The target is 1-(5-phosphoribosyl)-5-[(5-phosphoribosylamino)methylideneamino] imidazole-4-carboxamide isomerase.

Target sequence: MKIFPAIDIIDGKCVRLSKGDYDTKIIYHENPLDIAKEYEANGIQYLHLVDLDGAKAKTIKNLKTLEILASQTNLIIDFGGGIKTRESLESAFNAGASQVTIGSIAVENPEMCTEWIKEFGAERLILGADCLDRKVKTSGWLENSNLDVIGFIQSYQKKGIKDVICTDISKDGMLAGPSFELYQEILDQSQVSLISSGGISSMKDLEDLKDLGCSGAIIGKALYEGKITLKELQKLL

Starting minibinder: NELADGIYERYWLLFYIAEGQGVSPAAAREVLQELADIYAAQYPGKVSIELTELDDGDLELTVTVRDDDGDEEEFTFRLPADR

Here is the predicted structure of the unmutated complex.
């Protein structure tokens, strides 16, 4: 099972939220490259990179960060956020992304995404299937669709998609365990390589996802809050 | 409190994105209420969430958490609008 530490970027910096009584702050790491190099030095091979400014603006805003990470590490990087045009997709590949996540564009323009699968190859694209109550969410989780997430994944499998990230929005950042039942149903009803995202809080969660048949797991909050250490992760690498 | 913090982080990111896309605080509040209803269903009797639109365009997020003993703790977070 592939392990993908997540780095979320605002203004070229890593984002995390600090905790405080009646006051909350966003704490930025100054340099995403230092974090990525620490991951690499601990045996991490894959990186999930999200351009939150890009998601907000509906166009890539942090391409320079992607270029730096791809050129100065050997990490296999998947990149998402703000990919709405062929030009943005190609820019992400030229900057050194190994794979690009297609999220809301996969709902908004399925014909264009089908053309991208043919042109760039299925191995270069990841379907982002973010959902709430099994319904696909788009535009940074702000818009409802009438699309059942499993039916959505099945439709893209028919278009040639192989890799899928499925985030259960209600579990993301909650440290309360992943949506095992949802992931089991996806694996039973499709033949995609499923990457789990959201709710991972322990090494046991990771081992259970592996036993379930997930091809990968994205780890964010559990890693940067120390619920799972890089040393512990080495046992799965 | 990990549950309140996780809820705050989720709401902060969603509102951050909504504002950049030109969604009004009132429209963002409606979408965020759907998520509040799902959290209440996932944590029955353990969490309730209230959203209030402030005069400056910020949203106020109030998370009430109840433990197994029935004790309540209330957390209030501000979701800042861009300026």

All structures and binding changes here are computed predictions, not measurements.

## Candidate 1: Arg10 and Glu34

We score Arg10Phe with Glu34Leu, and the predicted verdict is a loss. Phe10 lies against target Ile169 and Asp172 but cannot keep arginine's salt bridge to the latter. Leu34 gives up a salt bridge to target Lys137 and a hydrogen bond to Asn144. The added hydrophobic contact probably cannot repay two lost charge pairs.

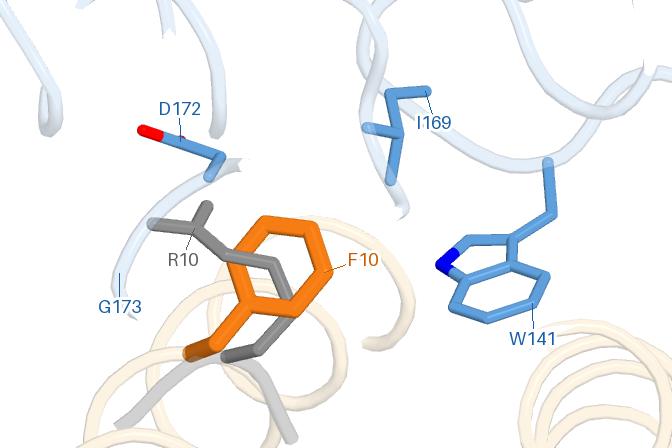
Arg10Phe near target Ile169 and Asp172, with the old side chain gray, the new one orange and target residues blue. Dashes in these pictures mark polar contacts in a single prediction; some don't hold up in repeat predictions, and the text doesn't count them.

## Candidate 2: Gly6, Tyr16 and Ile17

With Gly6Ala, Tyr16Trp and Ile17Phe, the complex is predicted to be about as tight as the incumbent's. Along helix 1, Ala6 meets target Met174, Trp16 reaches target Leu52 but drops tyrosine's hydrogen bond to Asp53, and position 17 loses target Leu142. These effects may cancel, and the starting design stays.

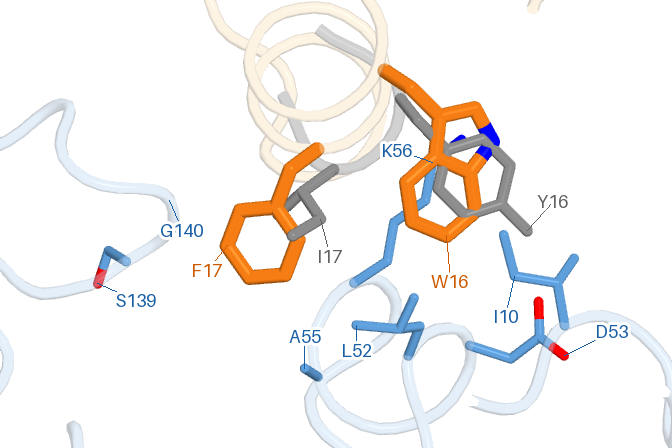
Ile17Phe and Tyr16Trp among target Ile10, Leu52, Lys56 and Gly140.

## Candidate 3: Ile17 and Glu34

Applied to the incumbent, Ile17Arg with Glu34Arg disfavors modelled binding. Ile17 nestles among target Ala55, Lys56, Gly140 and Leu142, of which arginine keeps only Gly140. In helix 2, Arg34 loses both of glutamate's partners and may be repelled by target Lys137.

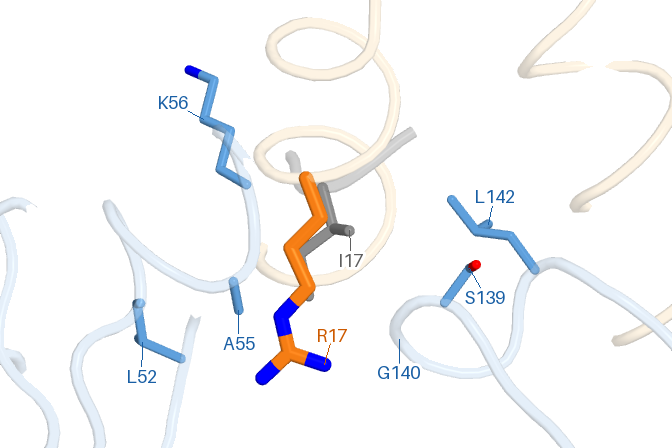
Ile17Arg beside target Ala55, Lys56, Gly140 and Leu142.

## Candidate 4: Glu2, Trp12 and Tyr16

The Glu2Asp, Trp12Phe, Tyr16Gln variant is expected to bind less avidly than the incumbent. It cannot be placed reliably, so we have only the old contacts: Glu2 pairs with target Lys227, Trp12 covers target Ile10, Leu17 and Ile26, and Tyr16 also leans on target Ile10. Shrinking both aromatics plausibly uncovers that hydrophobic patch.

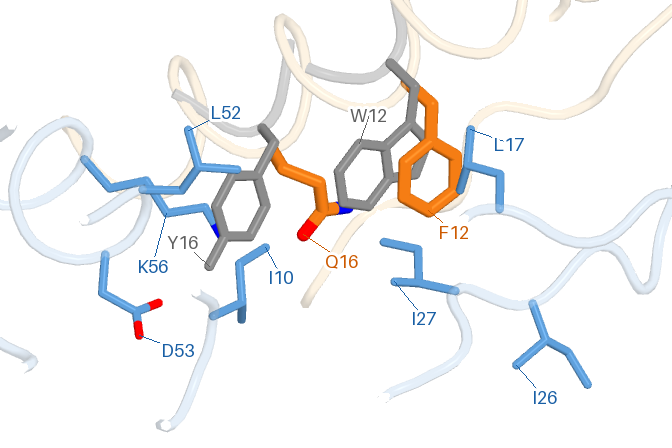
Tyr16Gln and Trp12Phe with target Ile10, Leu17, Ile26 and Lys56.

## Candidate 5: Ile17 and Gly20

For Ile17Leu with Gly20Ala, predicted binding is much lower. No trustworthy bound arrangement emerges. Leucine branches differently from the well-seated Ile17, and a methyl at Gly20, which grazes target Lys56, might crowd the site, but both explanations are conjecture.

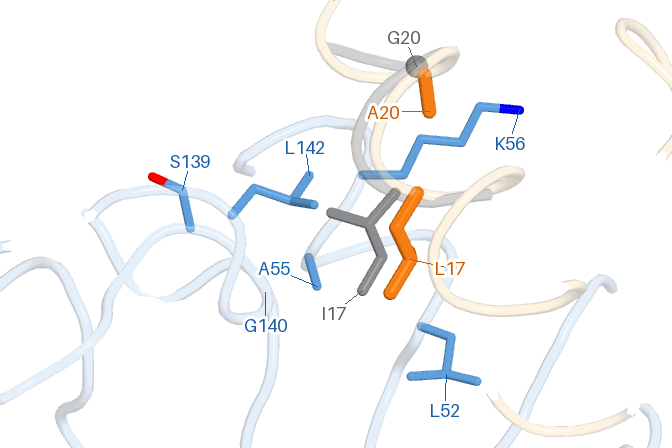
Ile17Leu and Gly20Ala with target Ala55, Lys56 and Gly140.

## Candidate 6: Gly6, Tyr16 and Val31

We score Gly6Ala, Tyr16Trp and Val31Ala, and the computed verdict is a gain. Ala6 rests on target Met174, while Trp16 spreads across target Ile10, Leu52, Asp53 and Lys56. Ala31 and Ile17 both let go of target Leu142. The broader ring may help, although the first two mutations gave no gain alongside Ile17Phe, so keeping Ile17 or trimming Val31 presumably matters. All three carry forward.

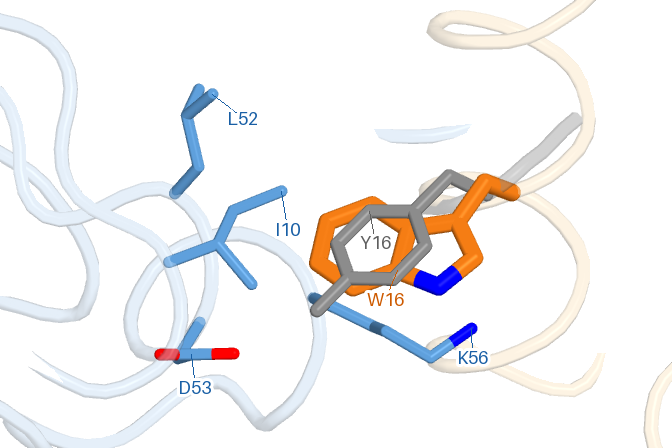
Tyr16Trp against target Ile10, Leu52, Asp53 and Lys56.

## Candidate 7: Leu35 and Asp82

With Leu35Ile and Asp82Glu, the modelled complex is about as tight as the incumbent's. Position 35 trades target Ser170 for Leu132 and Ile169, and Glu82, in the binder's tail, keeps the salt bridge to target Lys56. Both conserve the chemistry, and neither is adopted.

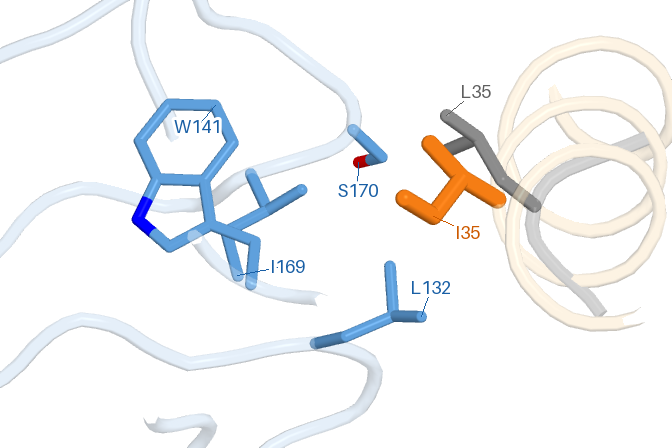
Leu35Ile near target Leu132, Ile169 and Ser170.

## Candidate 8: Leu3 and Glu9

Adding Leu3Ser and Glu9Lys to the incumbent is predicted to disfavor binding. Leu3 only brushes the target, so the charge reversal is the likelier cause: Lys9 still touches target Leu17 but forfeits the salt bridge to Lys221. Binder Asp82 also loses its bridge to target Lys56.

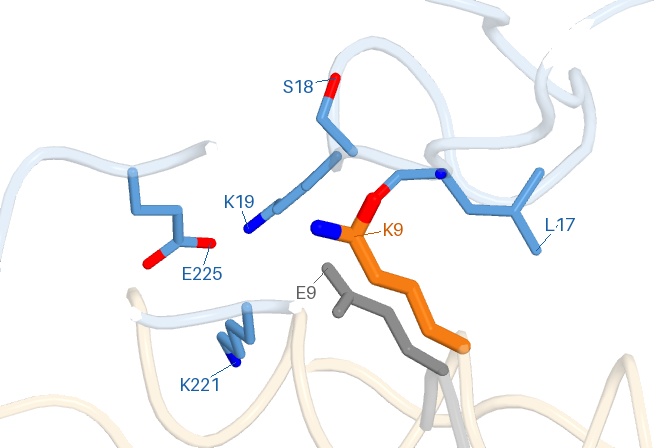
Glu9Lys near target Leu17 and Lys221.

## Candidate 9: Glu19 and Ala40

The Glu19Asn, Ala40Glu variant is expected to bind more avidly than the incumbent, and replaces it. The contacts do not explain why: position 19 skims target Lys56 before and after, and position 40 has no consistent partner.

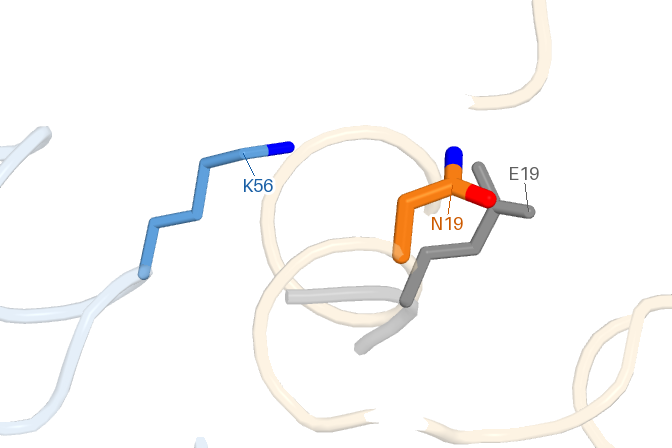
Glu19Asn beside target Lys56.

## Candidate 10: Leu14, Ala18 and Leu32

For Leu14Ala, Ala18Val and Leu32Ile together, computed binding is far lower. Both leucines sit against target Trp141, whereas their replacements merely graze target Leu142. Val18 keeps alanine's contact with that leucine. Withdrawing two supports from the tryptophan at once may be what hurts.

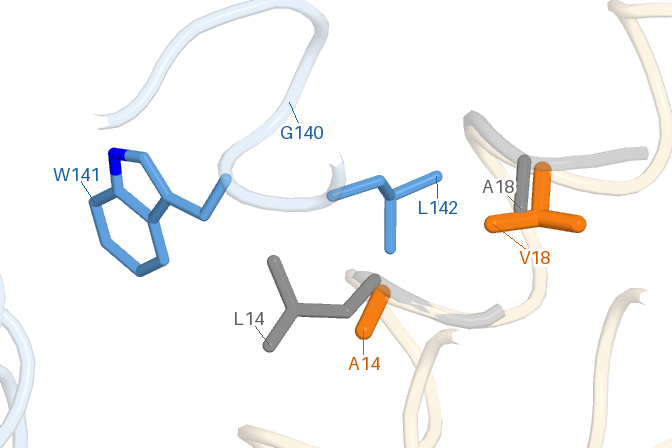
Leu14Ala and Ala18Val beside target Gly140, Trp141 and Leu142.

## Candidate 11: Glu9 and Ile38

We score Glu9Asp with Ile38Ala, and the predicted verdict is neutral, so the incumbent stays. The shorter acid switches its salt bridge from target Lys221 to Lys25, and Ala38 still reaches target Leu132. Set beside Glu9Lys, this suggests that charge matters more than length at position 9.

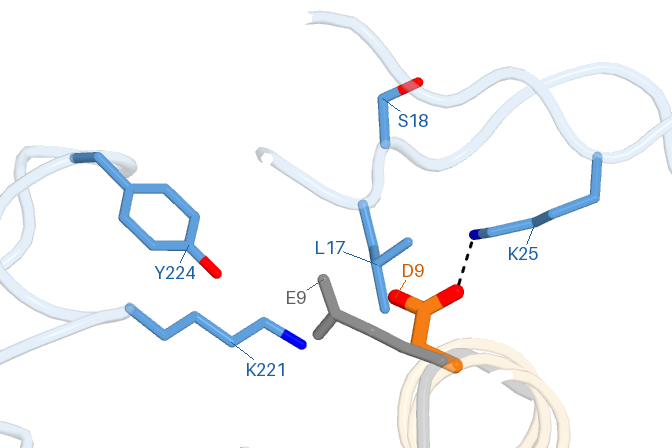
Glu9Asp with target Leu17, Lys25 and Lys221.

## Candidate 12: Ile17, Thr76 and Asp82

With Ile17His, Thr76Leu and Asp82Glu, the predicted complex is less tight than the incumbent's. His17 actually makes fuller contact, with target Ala55, Lys56 and Ser139, and the other two positions keep their partners. But binder Leu13 loses target Leu52 and binder Gln21 loses target Lys58, so the ring may displace its neighbors.

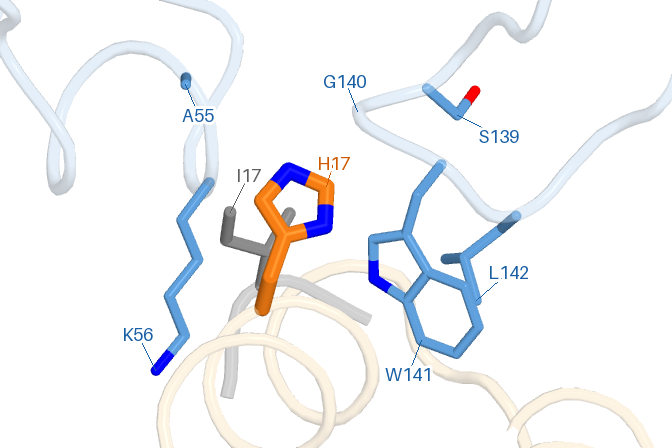
Ile17His among target Ala55, Lys56 and Ser139.

## Candidate 13: Ile17 and Tyr43

Applied to the incumbent, Ile17Thr with Tyr43Val strongly disfavors modelled binding. Thr17 touches the target only lightly, as Ile17 does in this incumbent, while loop residue Val43 loses tyrosine's contact with target Met174. The salt bridges from binder Arg10 and Glu34 also disappear, suggesting a wider shift in the interface.

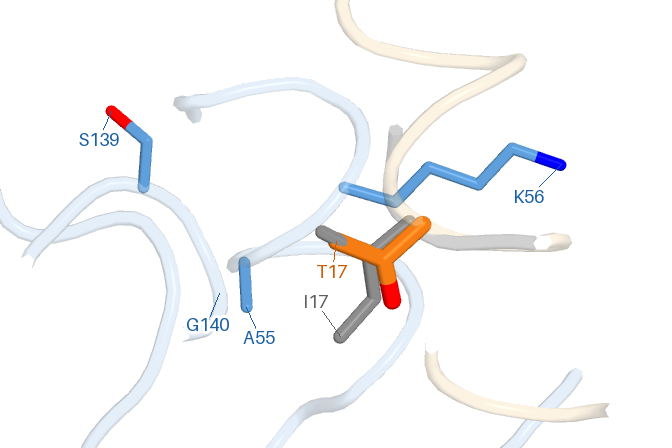
Ile17Thr near target Lys56 and Gly140.

## Candidate 14: Gly22, Ala31 and Asp82

The Gly22Lys, Ala31Val, Asp82Asn variant is expected to bind less avidly than the incumbent. Lys22 finds no lasting partner, Val31 regains target Leu142, and neutral Asn82 loses the salt bridge to target Lys56. The missing charge could be responsible, as could the restored bulk at position 31.

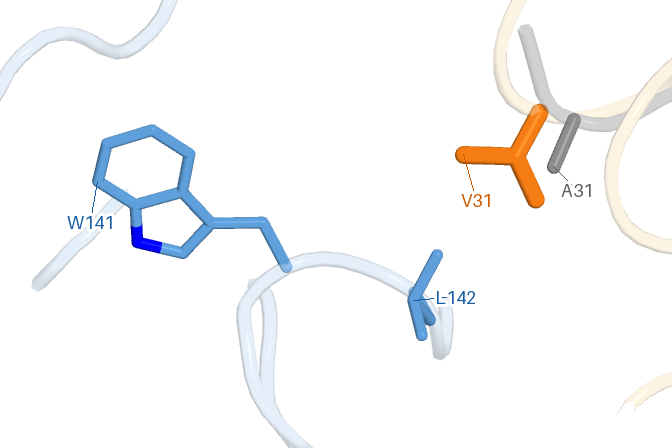
Ala31Val beside target Trp141 and Leu142.

## Candidate 15: Tyr11 and Leu14

For Tyr11Phe with Leu14Ala, predicted binding is higher, and both are kept. Neither ring at position 11 holds a target contact. Position 14 moves from target Trp141 to Leu142, while binder Ile17 settles onto target Ala55 and Gly140, and binder Trp12 onto target Ile26. Alanine may let helix 1 sit closer, and candidate 10's loss evidently depended on the accompanying mutations.

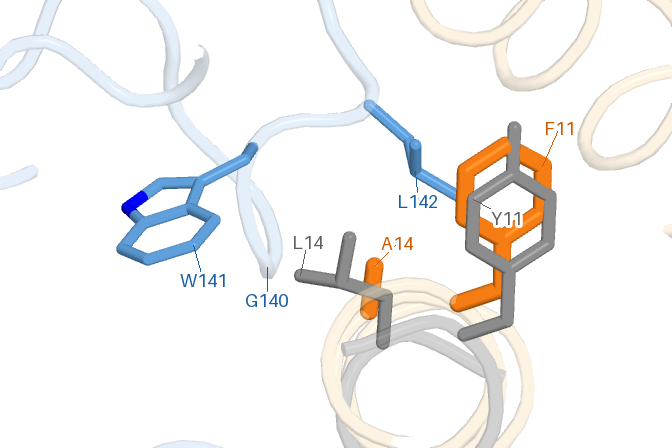
Leu14Ala and Tyr11Phe with target Gly140, Trp141 and Leu142.

## Candidate 16: Glu2, Trp16 and Gly20

We score Glu2Tyr, Trp16Asp and Gly20Glu, and the computed verdict is a large loss. There is no dependable model of this complex. Aspartate would remove the ring covering target Ile10 and Leu52 and put a like charge near target Asp53, which probably outweighs the two peripheral mutations.

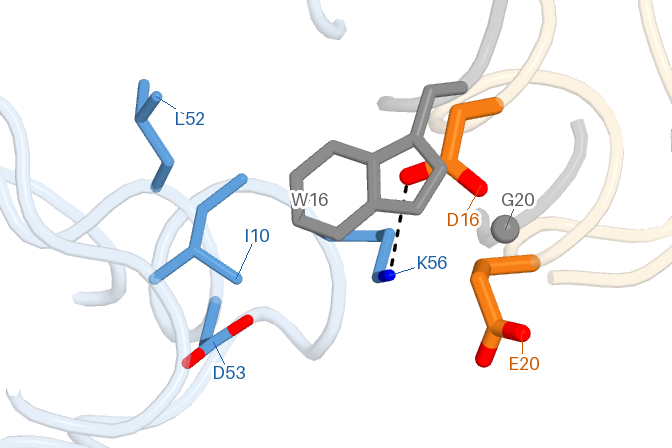
Trp16Asp and Gly20Glu with target Ile10, Leu52, Asp53 and Lys56.

## Candidate 17: Ile17, Phe75 and Phe77

With Ile17Ser, Phe75Tyr and Phe77Leu, the modelled complex is far less tight than the incumbent's. Both strand 3 replacements still contact target Tyr22, but small, polar Ser17 only skims target Ala55 and Gly140. Binder Ala14 and Trp16 also lose target Leu142 and Leu52, respectively, suggesting that helix 1 loosens.

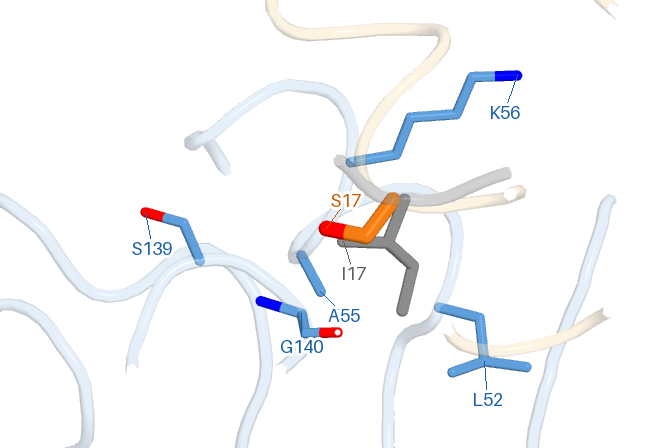
Ile17Ser near target Leu52, Ala55 and Gly140.

## What the target wants

The best design is candidate 15, which carries Gly6Ala, Tyr11Phe, Leu14Ala, Tyr16Trp, Glu19Asn, Val31Ala and Ala40Glu and is predicted to bind far better than the start.

Final sequence: NELADAIYERFWLAFWIANGQGVSPAAAREALQELADIYEAQYPGKVSIELTELDDGDLELTVTVRDDDGDEEEFTFRLPADR

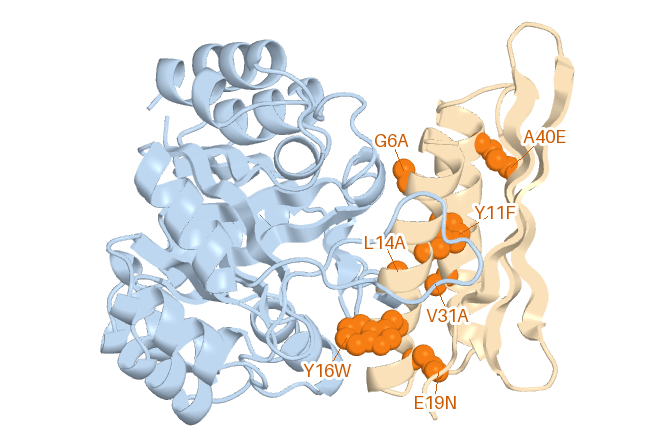
The final complex, with the target pale blue, the binder pale orange and side chains that differ from the start as orange spheres.

The predictions favor a hydrophobic face on helix 1: large aromatics at 12 and 16 for target Ile26, Ile10 and Leu52, and isoleucine at 17 against target Ala55 and Gly140. Alanine suits position 6, by target Met174, and positions 14, 18 and 31, around target Leu142. Binder Leu32 and Tyr43 add packing on target Leu142 and Met174, respectively.

Around this face they favor complementary charges: acids at 9, 34 and 82 for target Lys221, Lys137 and Lys56, respectively, and arginine at 10 for target Asp172.

They disfavor removing or reversing those charges, putting a smaller polar residue at 16, or altering 14, 18 and 32 together, and no candidate that replaces Ile17 improves on its incumbent. Since every candidate combines mutations, each preference at a single position remains an inference.